Interviewer: The target is a putative HTH-type transcriptional regulator from Desulfovibrionaceae, possibly a single domain of it: MDGTELVMVPLVQARLAAGSGSFESSGEVNGRYAFRNEFLSRRGNPAQMVLMRVAGDSMEPKIENDDTVLIDQSQREPRPGQVYAIGVEDMVYLKMIDTLPGKMLLKSYNPAYPPIEVDIEGDLVHGVRIIGHVVWVGRELP

The starting binder is this nanobody, numbered sequentially along its chain: DVQLQASGGGSVQAGGSLRLSCVASQNIVNFLIMGWYRQVPGSQRERVALISNDKIIYAGSVEGRFTISRDNAKNSIYLQMNNLKPEDSAVYYCRAIYRKAYWGQGTQVTVSS

Co-folded model of the target and the binder:
Amino acid sequence: MDGTELVMVPLVQARLAAGSGSFESSGEVNGRYAFRNEFLSRRGNPAQMVLMRVAGDSMEPKIENDDTVLIDQSQREPRPGQVYAIGVEDMVYLKMIDTLPGKMLLKSYNPAYPPIEVDIEGDLVHGVRIIGHVVWVGRELP
Amino acid sequence: DVQLQASGGGSVQAGGSLRLSCVASQNIVNFLIMGWYRQVPGSQRERVALISNDKIIYAGSVEGRFTISRDNAKNSIYLQMNNLKPEDSAVYYCRAIYRKAYWGQGTQVTVSS
């Protein structure tokens, strides 16, 4: 085992391909970032991880606009207090998720964004999906 | 259930402008997404613009010409359509996702050359 091995993680656009729920690959991968395999493996499955730039302020103060998040797409079972990337149509959001019978409650750190209840039975099953678990946040300083 | 009422369609010459409105029957602050789709007969509905509390996206074909906006006090979204082209002719539908997915009834936009 080589825990010192580097794993190159792609930076993807915060947009999903129509009808698939996979991150859109417009041929614009804006780089790859090296992480130690041991670091990634403690947080999930490195082969299923991507980086994404944060747009918006709904997760402030904990996750800020222009932060970079590491998303593990192998983890899609919501746990309390954890942050997930969620697909709605072809937009990607960051939310905390509580599960209720037949519903999800999508929560933001920023109190200006009230919790949003989503029915996961019936018509909405095709419009909202959990993409992956946010396991790390990085912030570039000027 | 949410009712979405779209209006503002009509006929206009190429280069002209129209403003579409969509009024929701309840408070839109908690809506996950609202937006506009359009459909030409024989084709699938295509996304024109989507808006949430902190994000906006446009179809590439309308970027720079169309502007989506939201007025929470009026439970409404708008689509300002400038520099209209004949290829923008379609039925425009309001879309919302709030607990469930909803469509409004369409409003026809016709752009003559």

Where does it sit?

Designer: Its CDRs cover target strand residues Val88, Met91, Tyr93 and Ile116, while its framework Tyr37 and Arg47 reach the target's Glu89–Asp90 loop. All structures here are modeled, so every effect on binding is a prediction, not a measurement.

Interviewer: What does Asn30→Tyr/Lys55→Ile do to the binder?

Designer: It outperforms the start in silico and becomes the incumbent. In CDR1, Tyr30 rests against target Pro114, which asparagine only grazed. In CDR2, Ile55 keeps lysine's contact with target Met91 but loses its hydrogen bond to the Val92 backbone. Added nonpolar packing may help, though neither swap is tested alone.

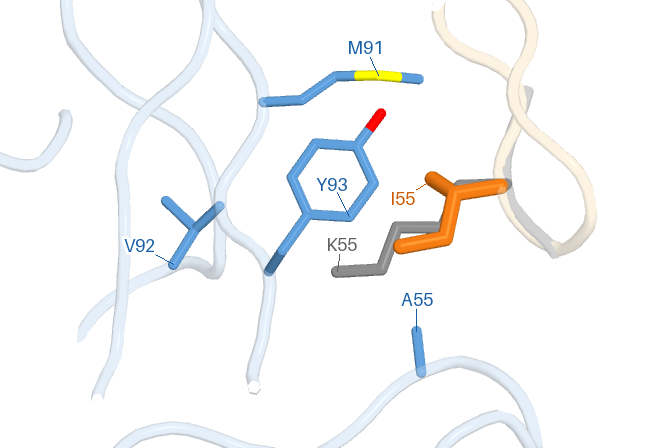
Lys55→Ile near target Met91, Val92 and Tyr93, with the old side chain gray, the new one orange and target residues blue. In every panel, a dashed line is a polar contact in that particular model; the discussion ignores those that don't recur across predictions.

Interviewer: And Asp54→Ile/Tyr58→Lys, in CDR2?

Designer: That variant underperforms badly in silico, with no reliable placement on the target. Asp54 had hydrogen-bonded to target Ser58, which isoleucine's side chain cannot do. Lysine replaces a tyrosine that skimmed target Arg15, possibly bringing like charges together. Either could be responsible.

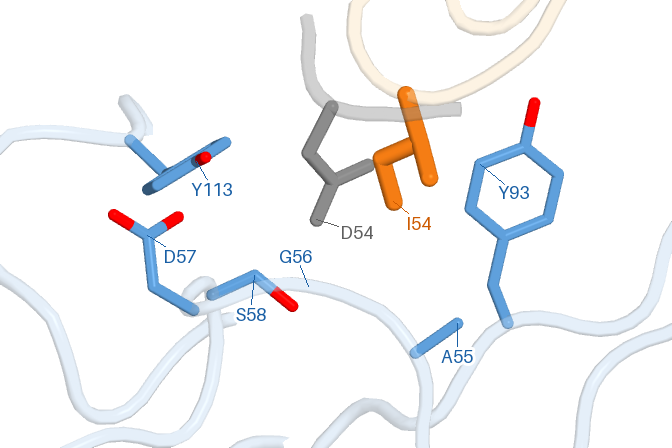
Asp54→Ile beside target Gly56, Asp57, Ser58 and Tyr113.

Interviewer: What about Ile33→Leu, in CDR1?

Designer: It is computed to be favorable and joins the incumbent. Leucine retains contact with target Val88, Glu89 and Met91 while giving up Tyr93. Its different branching may fit better, but the contacts alone don't explain the gain.

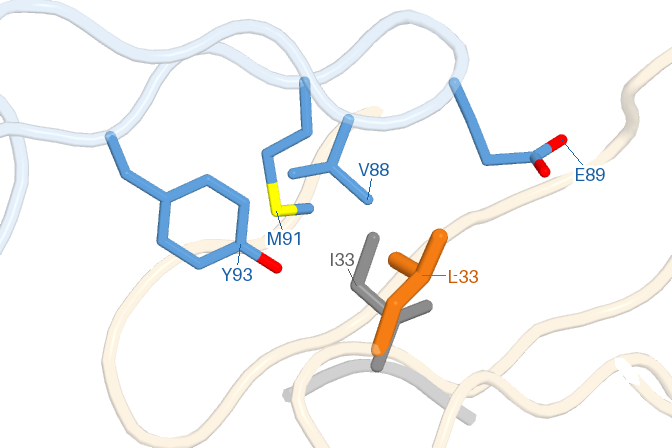
Ile33→Leu among target Val88, Glu89, Met91 and Tyr93.

Interviewer: How does Leu50→His/Asn53→Trp fare in CDR2?

Designer: It performs about the same in silico, so the incumbent stays. Asn53 lay against target Tyr113, and tryptophan extends across Ile86, Val88, Tyr93, Lys95, Leu106 and Ile116 too. Histidine, like leucine, makes only glancing contact. Meanwhile, binder Leu32 loses target Leu106 and Tyr93, including its backbone hydrogen bond, so gains and losses may cancel.

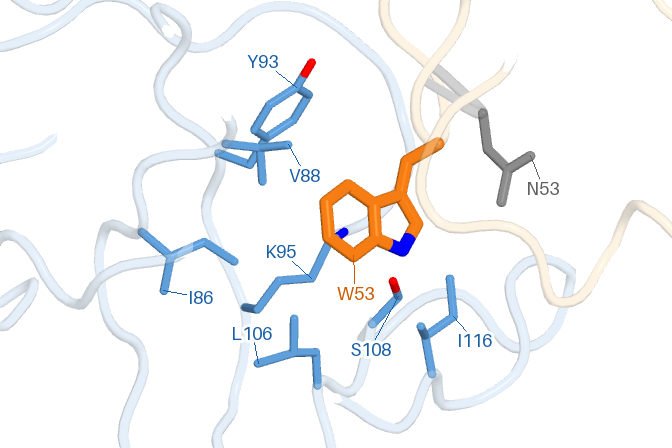
Asn53→Trp with target Ile86, Val88, Tyr93, Lys95, Leu106 and Ile116.

Interviewer: And Ser52→Asp/Ile55→Ser, in the same loop?

Designer: This pair is predicted to stabilize the complex greatly, and both swaps carry forward. Asp52 keeps serine's packing on target Met91 and Tyr93 and adds a hydrogen bond to Tyr93, plausibly a good match for that hydroxyl. Ser55 largely withdraws from Met91. The binder also shifts, moving its Tyr30 from target Pro114 onto Ala112 and Tyr113, and its Leu33 from Val88 onto Tyr93. The credit can't be divided.

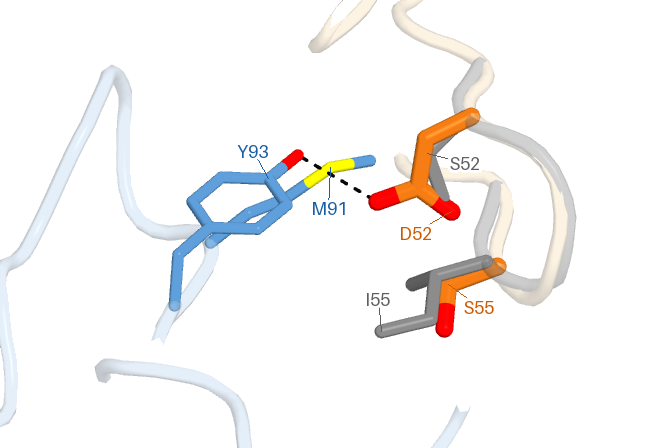
Ser52→Asp/Ile55→Ser near target Met91 and Tyr93, with the old binder laid onto the new pose.

Interviewer: What happens with Tyr30→Gln/Asp52→Trp?

Designer: It is computed to be highly unfavorable and is dropped. No dependable pose emerges, so the new contacts are unknown. The swaps remove both the ring lying on target Ala112 and Tyr113 and the carboxylate bonded to Tyr93, and tryptophan may be too bulky there.

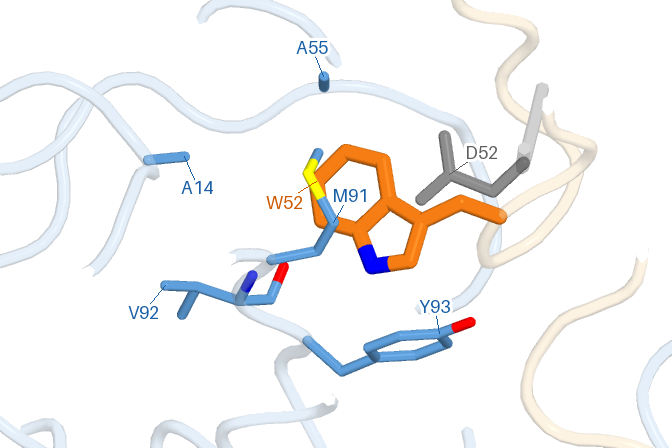
Asp52→Trp near target Met91, Val92 and Tyr93.

Interviewer: How about Leu32→Phe/Leu33→Val, in CDR1?

Designer: The variant underperforms the incumbent by a wide margin in silico. Phe32 adds target Leu106 and Val118 to leucine's partners, but its backbone no longer bonds to Tyr93. Val33 trades target Tyr93 for Met91, and binder Arg47 loses its hydrogen bond to the target's Glu89 backbone. The extra packing apparently can't compensate.

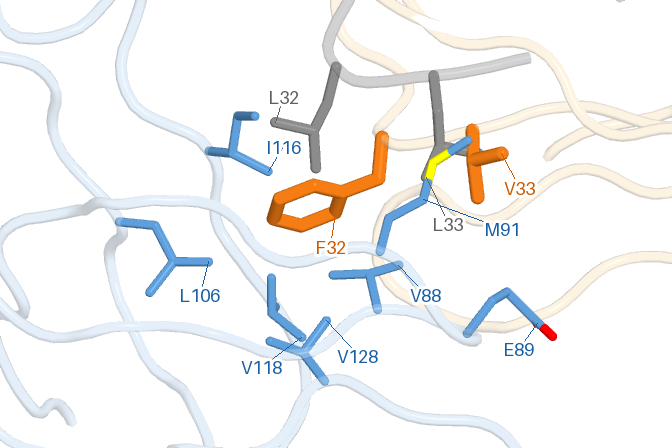
Leu32→Phe/Leu33→Val with target Val88, Met91, Leu106, Ile116 and Val118.

Interviewer: And Tyr30→Thr/Tyr98→Phe?

Designer: The prediction is strong destabilization, so neither is kept. The smaller Thr30 holds target Tyr113 but loses Ala112. In CDR3, Phe98 still lies on target Pro114, only without a hydroxyl. Binder Arg47 again loses its bond to the Glu89 backbone. These modest changes don't fully explain so large a drop.

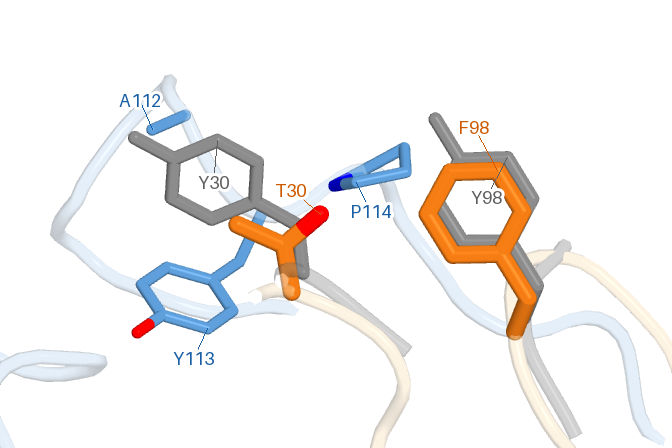
Tyr30→Thr/Tyr98→Phe beside target Ala112, Tyr113 and Pro114.

Interviewer: What of Tyr30→Ile/Asp52→Phe?

Designer: In silico, it underperforms severely and is set aside. Ile30 leaves target Ala112 and Tyr113 and merely brushes Ile116. Phe52 meets target Val88 and Tyr93 but cannot supply aspartate's hydrogen bond. The binder shifts, and its Arg47 loses the Glu89 bond and approaches the like-charged target Arg15. Nonpolar contact seems a poor substitute for the previous arrangement.

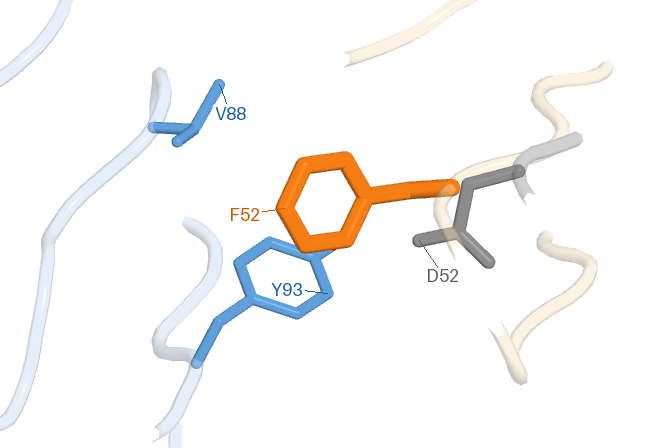
Asp52→Phe near target Val88 and Tyr93, with the old binder laid onto the new pose.

Interviewer: And Leu50→His by itself?

Designer: It is computed to be very unfavorable, leaving the incumbent in place. Leucine packs against target Glu89 in this design, whereas histidine hardly reaches it. The pose moves, costing binder Leu32 its bond to target Tyr93 and bringing binder Arg47 near target Arg15. Histidine was tolerated earlier alongside Trp53, when Leu50 made little contact, so its cost probably depends on context.

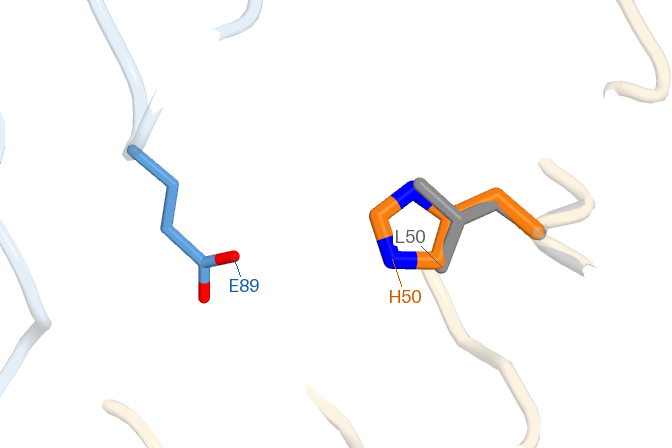
Leu50→His beside target Glu89, with the old binder laid onto the new pose.

Interviewer: What about Leu50→Ile?

Designer: This swap is predicted to destabilize the complex sharply and is rejected. The model finds no trustworthy pose. Isoleucine is similarly hydrophobic but branches nearer the backbone, so leucine's fit against target Glu89 may depend on shape.

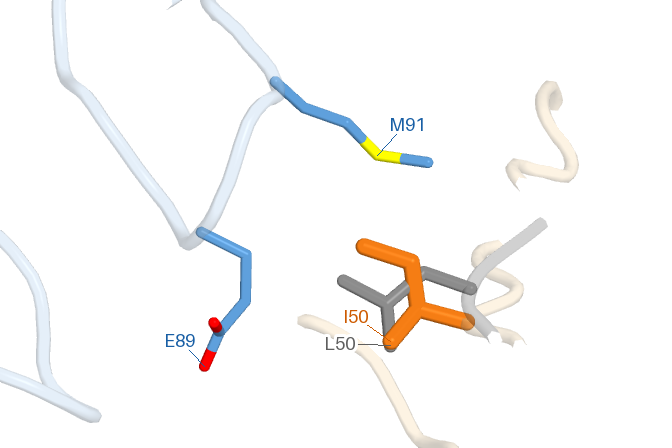
Leu50→Ile near target Glu89 and Met91.

Interviewer: And Ile56→Pro, in CDR2?

Designer: The incumbent far outperforms it in silico. Isoleucine only skimmed target Arg15 and Met91, and proline makes no lasting contact. Binder Asp54 also loses target Ala55, suggesting that proline's constrained backbone disturbs the loop.

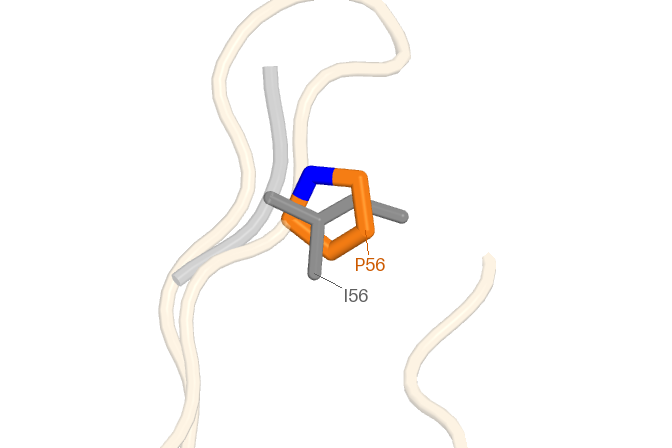
Ile56→Pro, with the old binder laid onto the new pose and no target residue close enough to draw.

Interviewer: How does Tyr30→Met/Tyr98→Trp do?

Designer: It is computed to be strongly unfavorable and is discarded. Met30 leaves target Ala112 and Tyr113, just grazing Ile116. Trp98 leaves target Pro114 for faint contact with Glu117 and Val118. Binder Arg47 also loses its Glu89 bond. The two tyrosines may together brace the binder against the target's Ala112–Pro114 stretch.

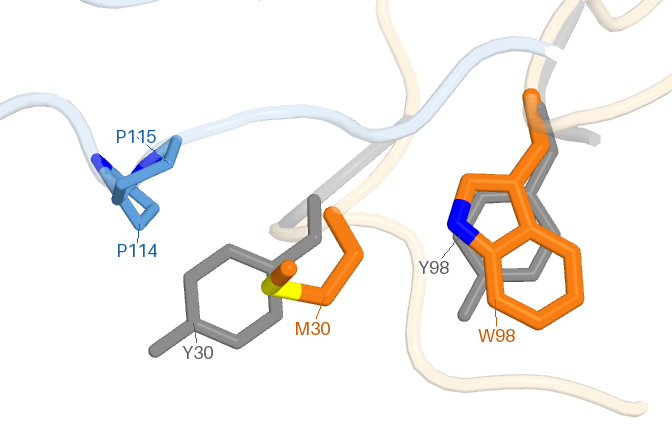
Tyr30→Met/Tyr98→Trp near target Pro114 and Pro115, with the old binder laid onto the new pose.

Interviewer: And Arg99→Phe, in CDR3?

Designer: Predicted stability is essentially unchanged, and arginine stays. Phenylalanine gives up packing on target Pro114 but preserves the backbone-to-backbone hydrogen bond with Glu117. The main chain probably matters more here than the side chain.

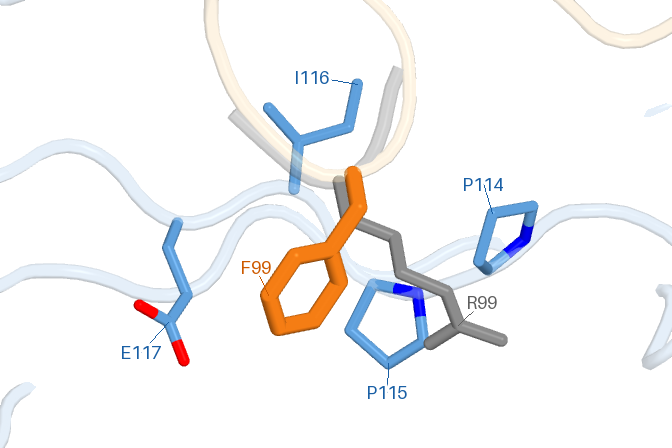
Arg99→Phe alongside target Pro114, Ile116 and Glu117.

Interviewer: What does Ala101→Trp do in that loop?

Designer: It is computed to be roughly neutral and isn't adopted. Alanine sits on target Leu124, while tryptophan reaches Val118, Asp123 and Val128. However, binder Arg95 loses its salt bridge to target Asp123, and binder Ile97 loses Leu124, which may offset the new packing.

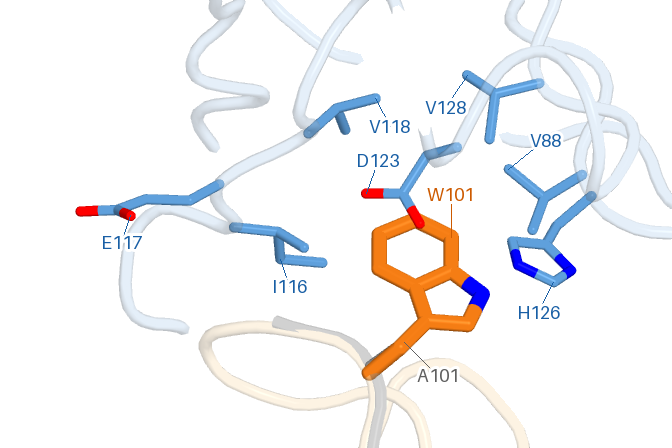
Ala101→Trp with target Val118, Asp123 and Val128.

Interviewer: Which design comes out best overall?

Designer: The one carrying Asn30→Tyr/Ile33→Leu/Ser52→Asp/Lys55→Ser. It far outperforms the start in silico, with a confidently modeled interface: DVQLQASGGGSVQAGGSLRLSCVASQNIVYFLLMGWYRQVPGSQRERVALIDNDSIIYAGSVEGRFTISRDNAKNSIYLQMNNLKPEDSAVYYCRAIYRKAYWGQGTQVTVSS

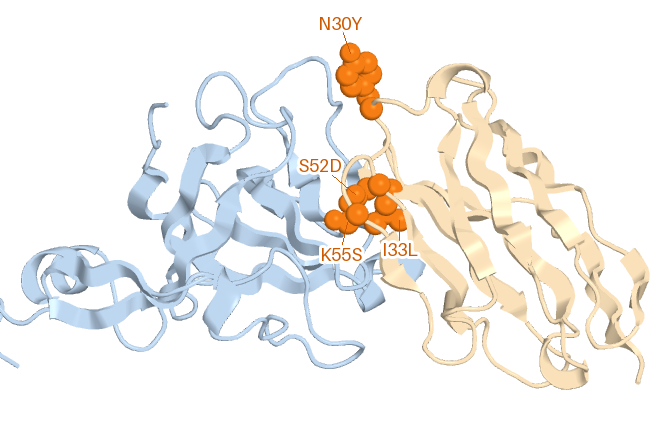
The final complex, with the target pale blue, the binder pale orange and side chains differing from the start as orange spheres.

Interviewer: So what does this target want from a binder?

Designer: The predictions favor surrounding target Tyr93 with leucines at binder positions 32 and 33, a backbone hydrogen bond from Leu32, and a small hydrogen-bond acceptor, aspartate, at 52. They favor tyrosines at 30 and 98 against the target's Ala112–Pro114 stretch. Evidence for 30, 32, 52 and 98 comes only from paired swaps.

At the target's acidic Glu89–Asp90 loop, the best model uses Leu50 for packing, Tyr37 for hydrogen bonding and Arg47 for a salt bridge. Binder Arg95 pairs with target Asp123, and the backbone at 99 with Glu117.

The predictions argue against histidine or isoleucine at 50 in this pose, proline at 56, and variants putting aromatic rings at 52. Tryptophan at 53 or 101 brings no predicted gain, probably because the added contact comes at the expense of existing bonds.